Tuning a minibinder against a PilT protein-like protein

The surface this binder covered lay across several helices of a PilT protein-like protein from Pseudomonadota and the loops next to them. It mixed nonpolar side chains with charged ones and stretches of exposed backbone. The binder was a 67-residue miniprotein.

The target sequence: MIVLDTNLLLRYLLNDDVGQARRVARLLETSSQITVTPTIVLELVWVLECSDCSRAEIAVALRHVLGLPNMRLPNEAALYRAVQWFERGLDFADALHLGLSPATATLMSFDKDFASKAKRAEAFPMVALCPAR

The starting binder: RRRILALYPDNEERVVRIQLGYARFVARAIRAGVATEDDYEYLRLYGALNGLEDLSDEEIVAEVLAQ

Here is the predicted structure of the unmutated complex.
Amino acid sequence: MIVLDTNLLLRYLLNDDVGQARRVARLLETSSQITVTPTIVLELVWVLECSDCSRAEIAVALRHVLGLPNMRLPNEAALYRAVQWFERGLDFADALHLGLSPATATLMSFDKDFASKAKRAEAFPMVALCPAR
Amino acid sequence: RRRILALYPDNEERVVRIQLGYARFVARAIRAGVATEDDYEYLRLYGALNGLEDLSDEEIVAEVLAQ
Repeated sequence: MIVLDTNLLLRYLLNDDVGQARRVARLLETSSQITVTPTIVLELVWVLECSDCSRAEIAVALRHVLGLPNMRLPNEAALYRAVQWFERGLDFADALHLGLSPATATLMSFDKDFASKAKRAEAFPMVALCPAR
Repeated sequence: RRRILALYPDNEERVVRIQLGYARFVARAIRAGVATEDDYEYLRLYGALNGLEDLSDEEIVAEVLAQ
């Protein structure tokens, strides 16, 4: 099993170095099992956002990478939910926080936009604002 | 500027890979028990576009994951 670093994923997705992109494509085709950590996925999204990729383009990239035939994800439900909530308007970091949280919890925040977006996306667990007192 | 999957030609091949990537993700989300109603709608659309319209949801999932 191999873990794919963010830079390999970026070369594959963006093809900004054709030689390296083809090397990664071959690695993906010849490896029996591949994986990524939640923090690698988080970094990938951040770099794609910094590269002027739209939410729709990033969602395509995420679905493609997480849908690779030999991809094995120890906590796949968290990552799939994070992608779905991101597509519904959550920032990806916020979506991943929720996906990795216990479903029975309440995520406490000061961020009104996070709470509002999470409710609109029907994400869980609930995001609640920290009380004034 | 659409740069995602730029390794593949900017033509029907890239579109097919994008559609298949979505379908694989959806199939895995279904198997993991976390698929949304939008995901099921996409699976059925994918099936209709690829000659799988007579198959059940689970049969379409199996076909997608075999690729």

In the starting model, the binder's first helix lay along the target from Val60 to Pro69 and reached Tyr80, while its N-terminal loop sat near the target's Ser51 and Glu57. All structures and outcomes here came from computer prediction, with nothing measured at the bench. A script chose the substitutions, and each candidate was built on and compared with the best design so far, called the reference.

The first candidate was G21Y, in the binder's first helix, where glycine only grazed the target's Arg63 and His64. It scored far above the start and became the reference. The tyrosine lay against the target's His64, Gly67, Leu68 and Pro69. A side chain able to engage His64 probably helped, as may the removal of glycine, whose flexibility tends to destabilize helices.

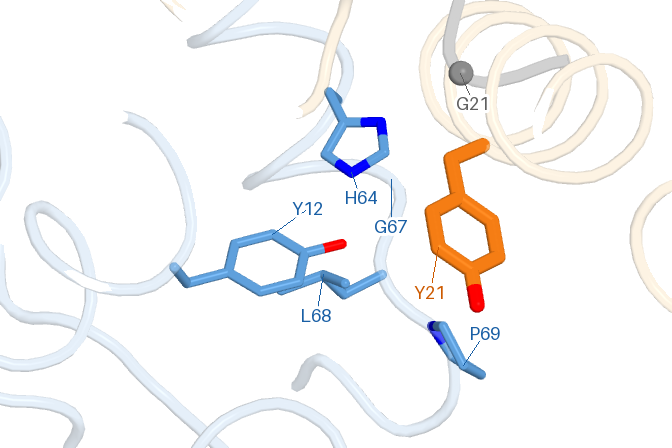
G21Y near the target's His64, Gly67, Leu68 and Pro69, with the old side chain gray, the new one orange and target residues blue. These views use one predicted model apiece and draw its polar contacts as dashes; the description keeps to bonds found in a majority of the models.

A32I enlarged an alanine farther along that helix, which touched the target's Glu76 and Tyr80. The candidate ranked worse and was dropped. Isoleucine traded Tyr80 for the target's Ala77, while the binder's Arg28 gained a salt bridge to Glu76 and lost its hydrogen bonds to the backbone of the target's Leu66 and Leu68. The added bulk seemed to rearrange its neighbors without benefit.

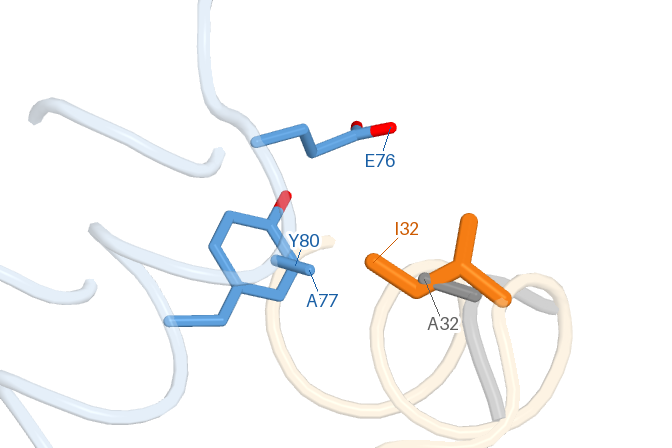
A32I beside the target's Glu76, Ala77 and Tyr80.

F25I replaced a first-helix phenylalanine that nestled among the target's Arg63, Leu66, Tyr80 and Val83. The predicted effect was strongly negative. The complex could not be modelled reliably, so the new contacts were unknown. Isoleucine is also hydrophobic, but its shorter, branched shape plausibly could not fill the space of a flat ring.

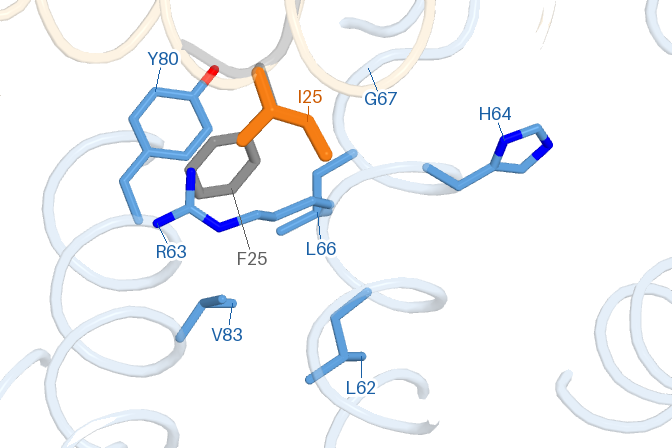
F25I laid onto the reference pose, among the target's Arg63, Leu66, Tyr80 and Val83.

In the N-terminal loop, I4Y changed an isoleucine surrounded by the target's Leu13, Leu48, Cys53, Glu57 and Ala61. This candidate underperformed badly in silico. Tyrosine kept Leu13 and Ala61 and reached the target's Leu14, but let go of the rest. The largely nonpolar recess apparently suited a compact side chain better than a long ring with a polar tip.

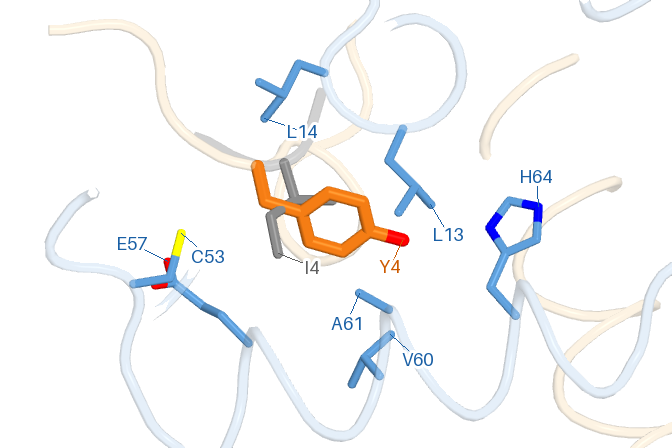
I4Y with the target's Leu13, Leu14, Cys53, Glu57 and Ala61.

F25W returned to the phenylalanine between the target's Arg63, Leu66, Tyr80 and Val83. It scored far below the reference. Tryptophan kept these partners and added the target's Gln84, but the binder's Ala32 and Val34 lost touch with the target's Glu76 and Ala77, respectively. The larger ring may have wedged that end of the helix away, suggesting that shape mattered as well as aromatic character.

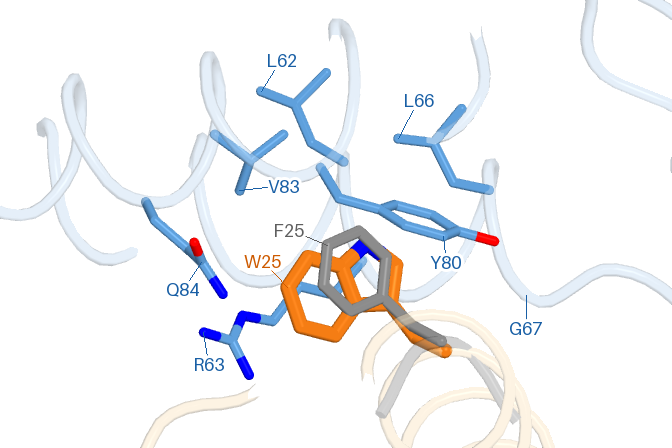
F25W among the target's Arg63, Leu66, Tyr80, Val83 and Gln84.

R2Q removed a loop arginine that touched the target's Leu14 and Ser51 and formed a salt bridge with Asp16. The substitution was predicted to be harmful. Glutamine found no lasting partner, so the likely cost was a looser attachment at this end of the loop.

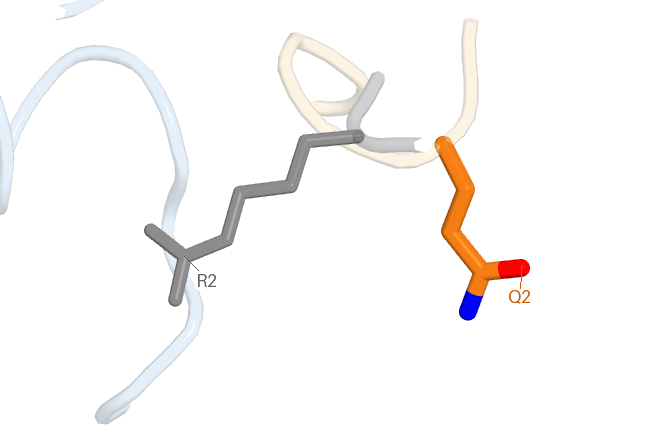
R2Q with the old binder laid onto the new pose and no target residue close enough to draw.

Y21S shrank the tyrosine that covered the target's His64, Gly67, Leu68 and Pro69. The two designs ranked about level, and the tyrosine stayed. Serine touched and hydrogen-bonded to His64, and the binder's Ala6 gained a backbone hydrogen bond to the target's Asn15. The ring therefore looked dispensable, with a small polar side chain perhaps engaging His64 well enough.

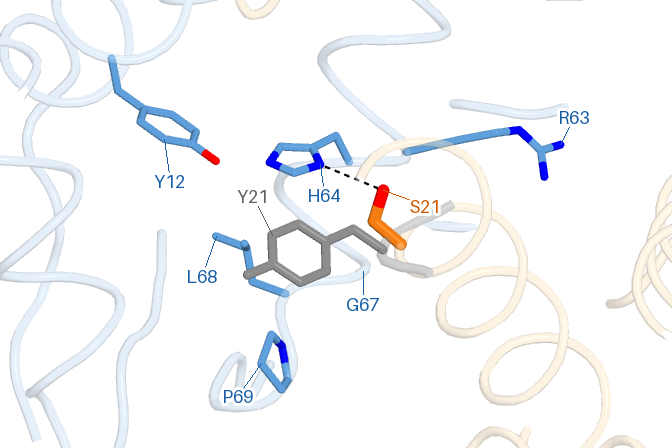
Y21S near the target's His64, Gly67, Leu68 and Pro69.

L5P altered a loop leucine that touched the target's Asn15 and shared a backbone hydrogen bond with Leu13. It outperformed the reference in silico and took its place. Proline, which has no backbone NH to donate, gave up that bond and rested on the target's Leu14. The binder's Arg1 now reached the target's Ser54, and its Arg2 touched the target's Cys53 and bonded backbone to backbone with Asp52. Proline's rigidity may have held the loop in a shape that fitted this edge.

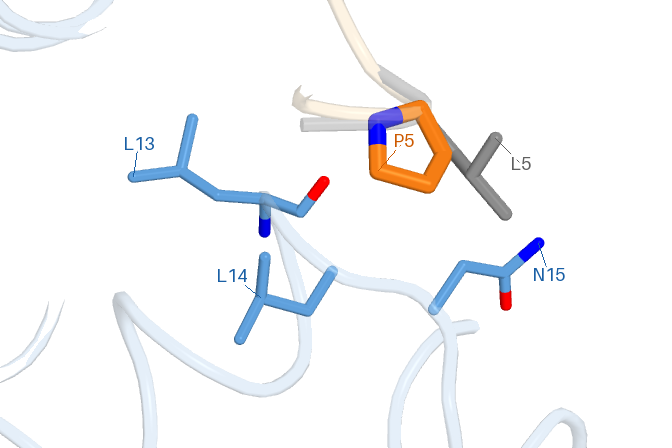
L5P beside the target's Leu13, Leu14 and Asn15.

A6V+Y21G+A29T combined changes in the loop and first helix. The binder's Ala6 had a backbone hydrogen bond with the target's Leu13, its Tyr21 met His64, Leu68 and Pro69, and its Ala29 touched Tyr80. Together they ranked far worse. Val6 and Thr29 kept the old contacts, but Gly21 only skimmed the surface, and the binder's N-terminus lost its links to the target's Asp52 and Ser54. Glycine was a reasonable suspect given the first candidate, though this combination could not isolate it.

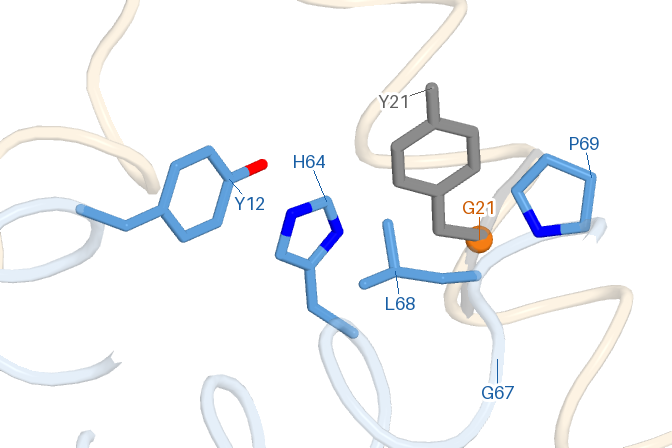
Y21G near the target's His64, Gly67, Leu68 and Pro69.

L7I swapped a loop leucine, which lay against the target's Val60, Ala61 and His64, for its isomer. The predicted effect was large and negative. Isoleucine exchanged His64 for the target's Glu57, and the binder's Arg1 and Arg2 both shed contacts. Branching closer to the backbone probably changed how the loop sat.

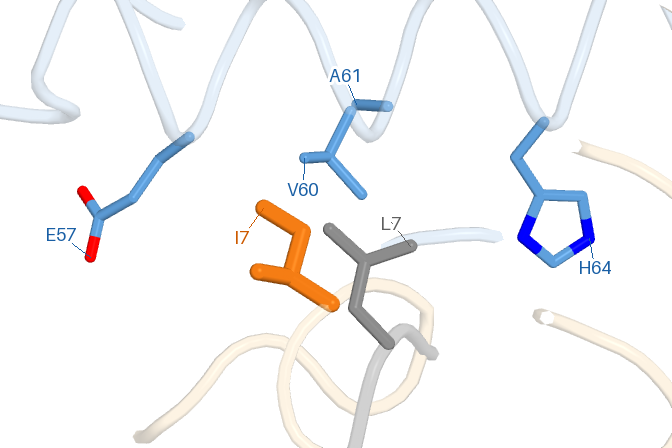
L7I with the target's Glu57, Val60, Ala61 and His64.

V16A trimmed a first-helix valine that had no consistent contact with the target. It was predicted to be harmless, though no improvement, and was not kept. Alanine had no regular partner either, as expected away from the interface.

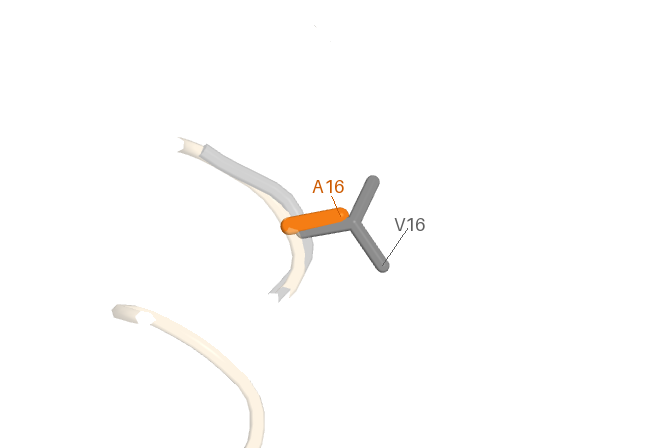
V16A, with no target residue close enough to draw.

In Y22E+F25D+T36V, the binder's Tyr22 had leaned on the target's Val60 and Arg63, its Phe25 had sat among Arg63, Leu66, Tyr80 and Val83, and its Thr36 had touched Gln84. The candidate scored far below the reference and gave no trustworthy pose. Acids near Arg63 might look attractive, but these probably stripped away nonpolar coverage and put charge where it was costly to bury. The substitutions' separate shares were unknown.

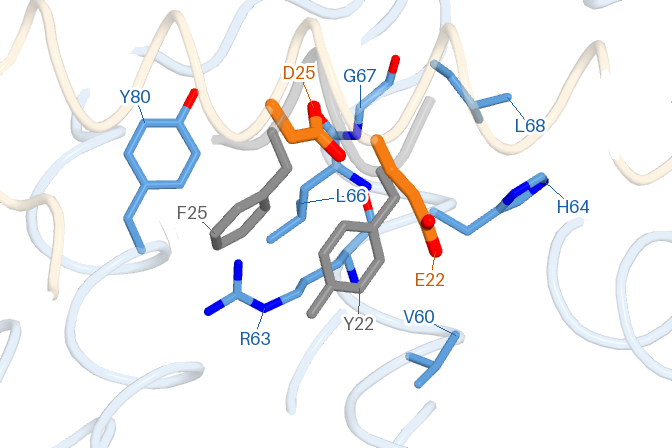
Y22E and F25D laid onto the reference pose, near the target's Val60, Arg63, Leu66 and Tyr80.

R17E+I18V+A29S fell entirely in the first helix. The binder's Arg17 had no regular partner, its Ile18 brushed the target's His64, and its Ala29 touched Tyr80. The set was predicted to be helpful and was carried forward as the reference. Glu17 stayed off the target, Val18 settled against His64, and Ser29 only grazed Tyr80 and Gln84, while the binder's Arg24 picked up the target's Pro69. The helix may have seated more snugly, but no single substitution could take the credit.

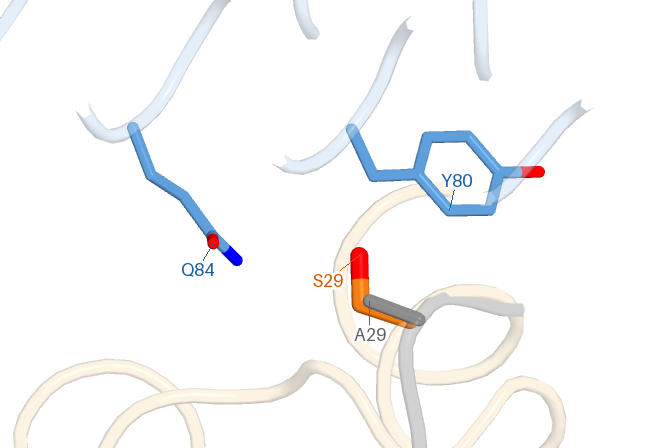
A29S beside the target's Tyr80 and Gln84.

D39K reversed the charge of an aspartate in the second helix, which formed a salt bridge with the target's Arg63 and a hydrogen bond with Gln84. It ranked far worse. Lysine held neither, the pose shifted, and the binder's Tyr22 also left Arg63. Losing the charge pair was the likely cause, perhaps compounded by repulsion.

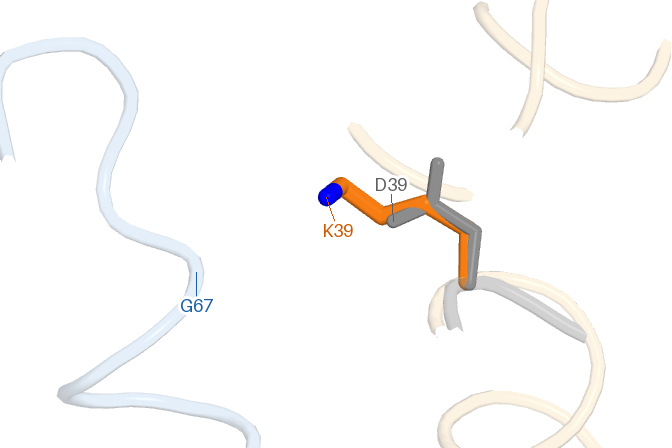
D39K with the old binder laid onto the new pose and the target's Gly67 drawn.

R2H+V34L+D39A spanned the interface. The binder's Arg2 engaged the target's Leu14, Asp52 and Cys53, its Val34 touched Tyr80 and Arg81 and made a backbone hydrogen bond to Gln84, and its Asp39 held Arg63 and Gln84. The combination was predicted to be very harmful. His2 and Ala39 had no stable partners, Leu34 lost the Gln84 bond, and the binder's Ile4 and Tyr8 lost hydrogen bonds to the target's Glu57. Any of these polar losses could have contributed.

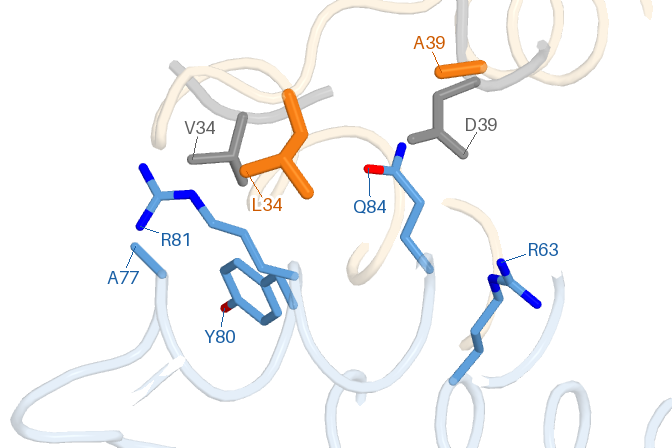
V34L and D39A near the target's Arg63, Tyr80, Arg81 and Gln84.

R1Q changed the binder's first residue, which rested on the target's Ser54. The predicted effect was neutral, so arginine remained. Glutamine kept the contact and added a hydrogen bond to the Ser54 backbone, suggesting that this position did not need a charge.

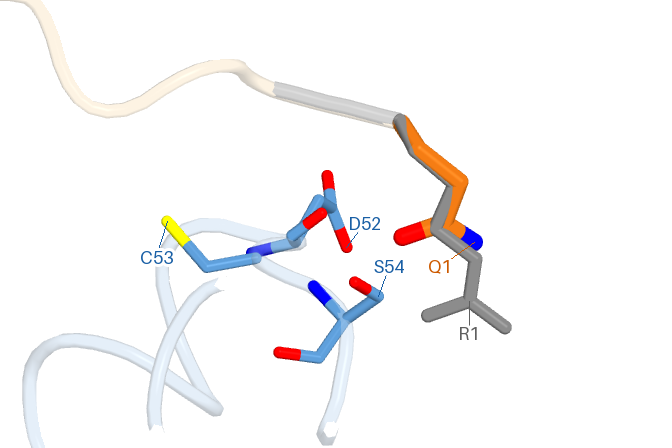
R1Q beside the target's Asp52, Cys53 and Ser54.

D39Y put a ring in place of the aspartate bonded to the target's Arg63 and Gln84. It underperformed by a wide margin in silico. Tyrosine touched both residues but made neither polar bond, and the binder's Thr36 lost Gln84. Contact alone apparently could not replace the carboxylate, since neutral tyrosine fared poorly just as positive lysine had.

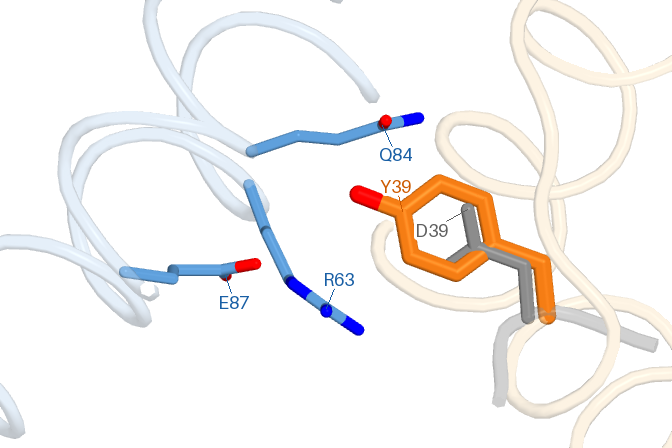
D39Y with the target's Arg63, Gln84 and Glu87.

A32I came up again on the newer reference, where the alanine still touched the target's Glu76 and Tyr80. This time it scored about the same and was set aside. Isoleucine kept both partners, while the binder's Arg28 again traded its backbone bonds for a salt bridge with Glu76. Retaining Tyr80 may explain the milder result, which showed that a substitution's effect can depend on the surrounding design.

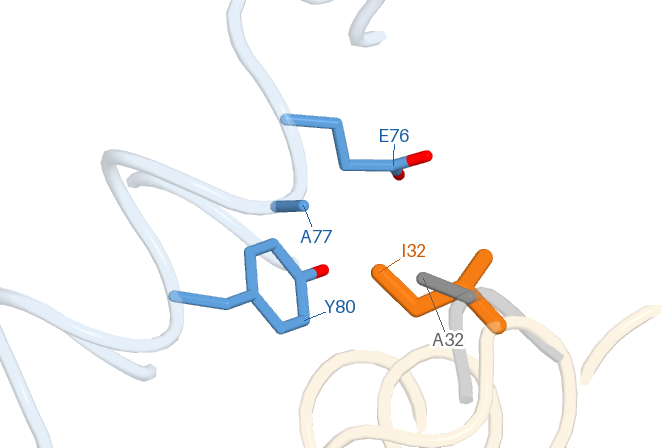
A32I on the newer reference, beside the target's Glu76, Ala77 and Tyr80.

R2N shortened the arginine that touched the target's Leu14 and Cys53 and shared a backbone hydrogen bond with Asp52. It ranked alongside the reference, which stayed unchanged. Asparagine kept the Asp52 bond and added one to the backbone of the target's Ser51. Glutamine had detached in an earlier background, so staying attached here may have mattered more than charge.

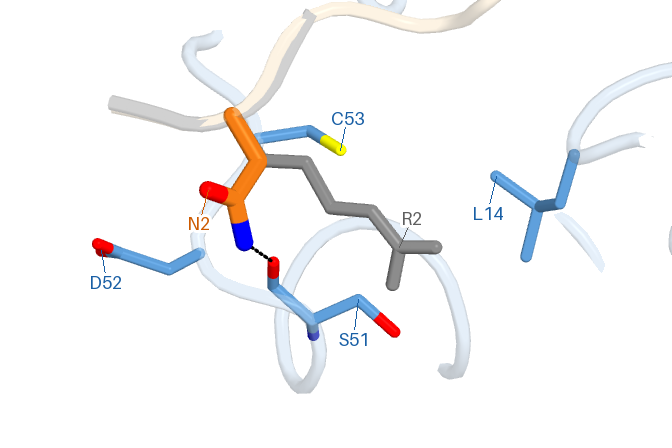
R2N with the target's Leu14, Ser51, Asp52 and Cys53.

The best design overall carried L5P+R17E+I18V+G21Y+A29S. It ranked far better than the start, with a confidently predicted interface.

Its sequence: RRRIPALYPDNEERVVEVQLYYARFVARSIRAGVATEDDYEYLRLYGALNGLEDLSDEEIVAEVLAQ

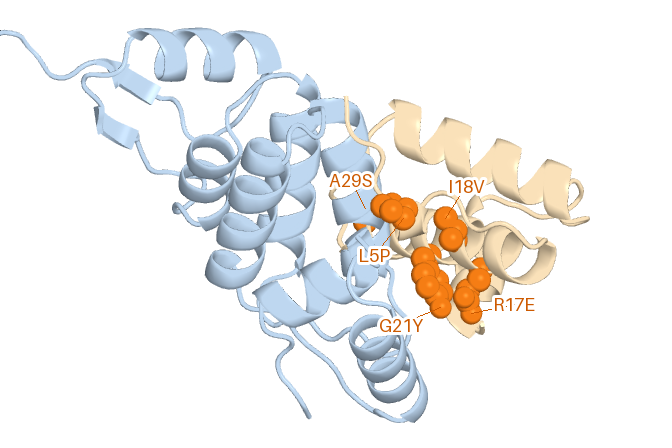
The final complex, with the target pale blue, the binder pale orange and the side chains that differ from the start as orange spheres.

For this target, the predictions favored a closely fitted center. That meant phenylalanine at binder position 25, among the target's Arg63, Leu66, Tyr80 and Val83, and aspartate at 39 to hold Arg63 and Gln84. Binder position 21 needed a side chain that engaged the target's His64, with tyrosine and serine both serving. The binder's Tyr22, Arg28 and Val34 lined this region too, though none was changed alone.

In the N-terminal loop, the predictions favored isoleucine at 4 in the recess by the target's Leu13 and Leu48, proline at 5, leucine at 7 against Val60, Ala61 and His64, and a residue at 2 that stayed attached near Asp52. Positions 1 and 16 tolerated the changes tried, and extra bulk at 32 brought no gain. The changes to avoid were glycine at 21, loss of the acid at 39, and hydrophobic swaps at 4, 7 or 25 that kept the general chemistry but altered the shape.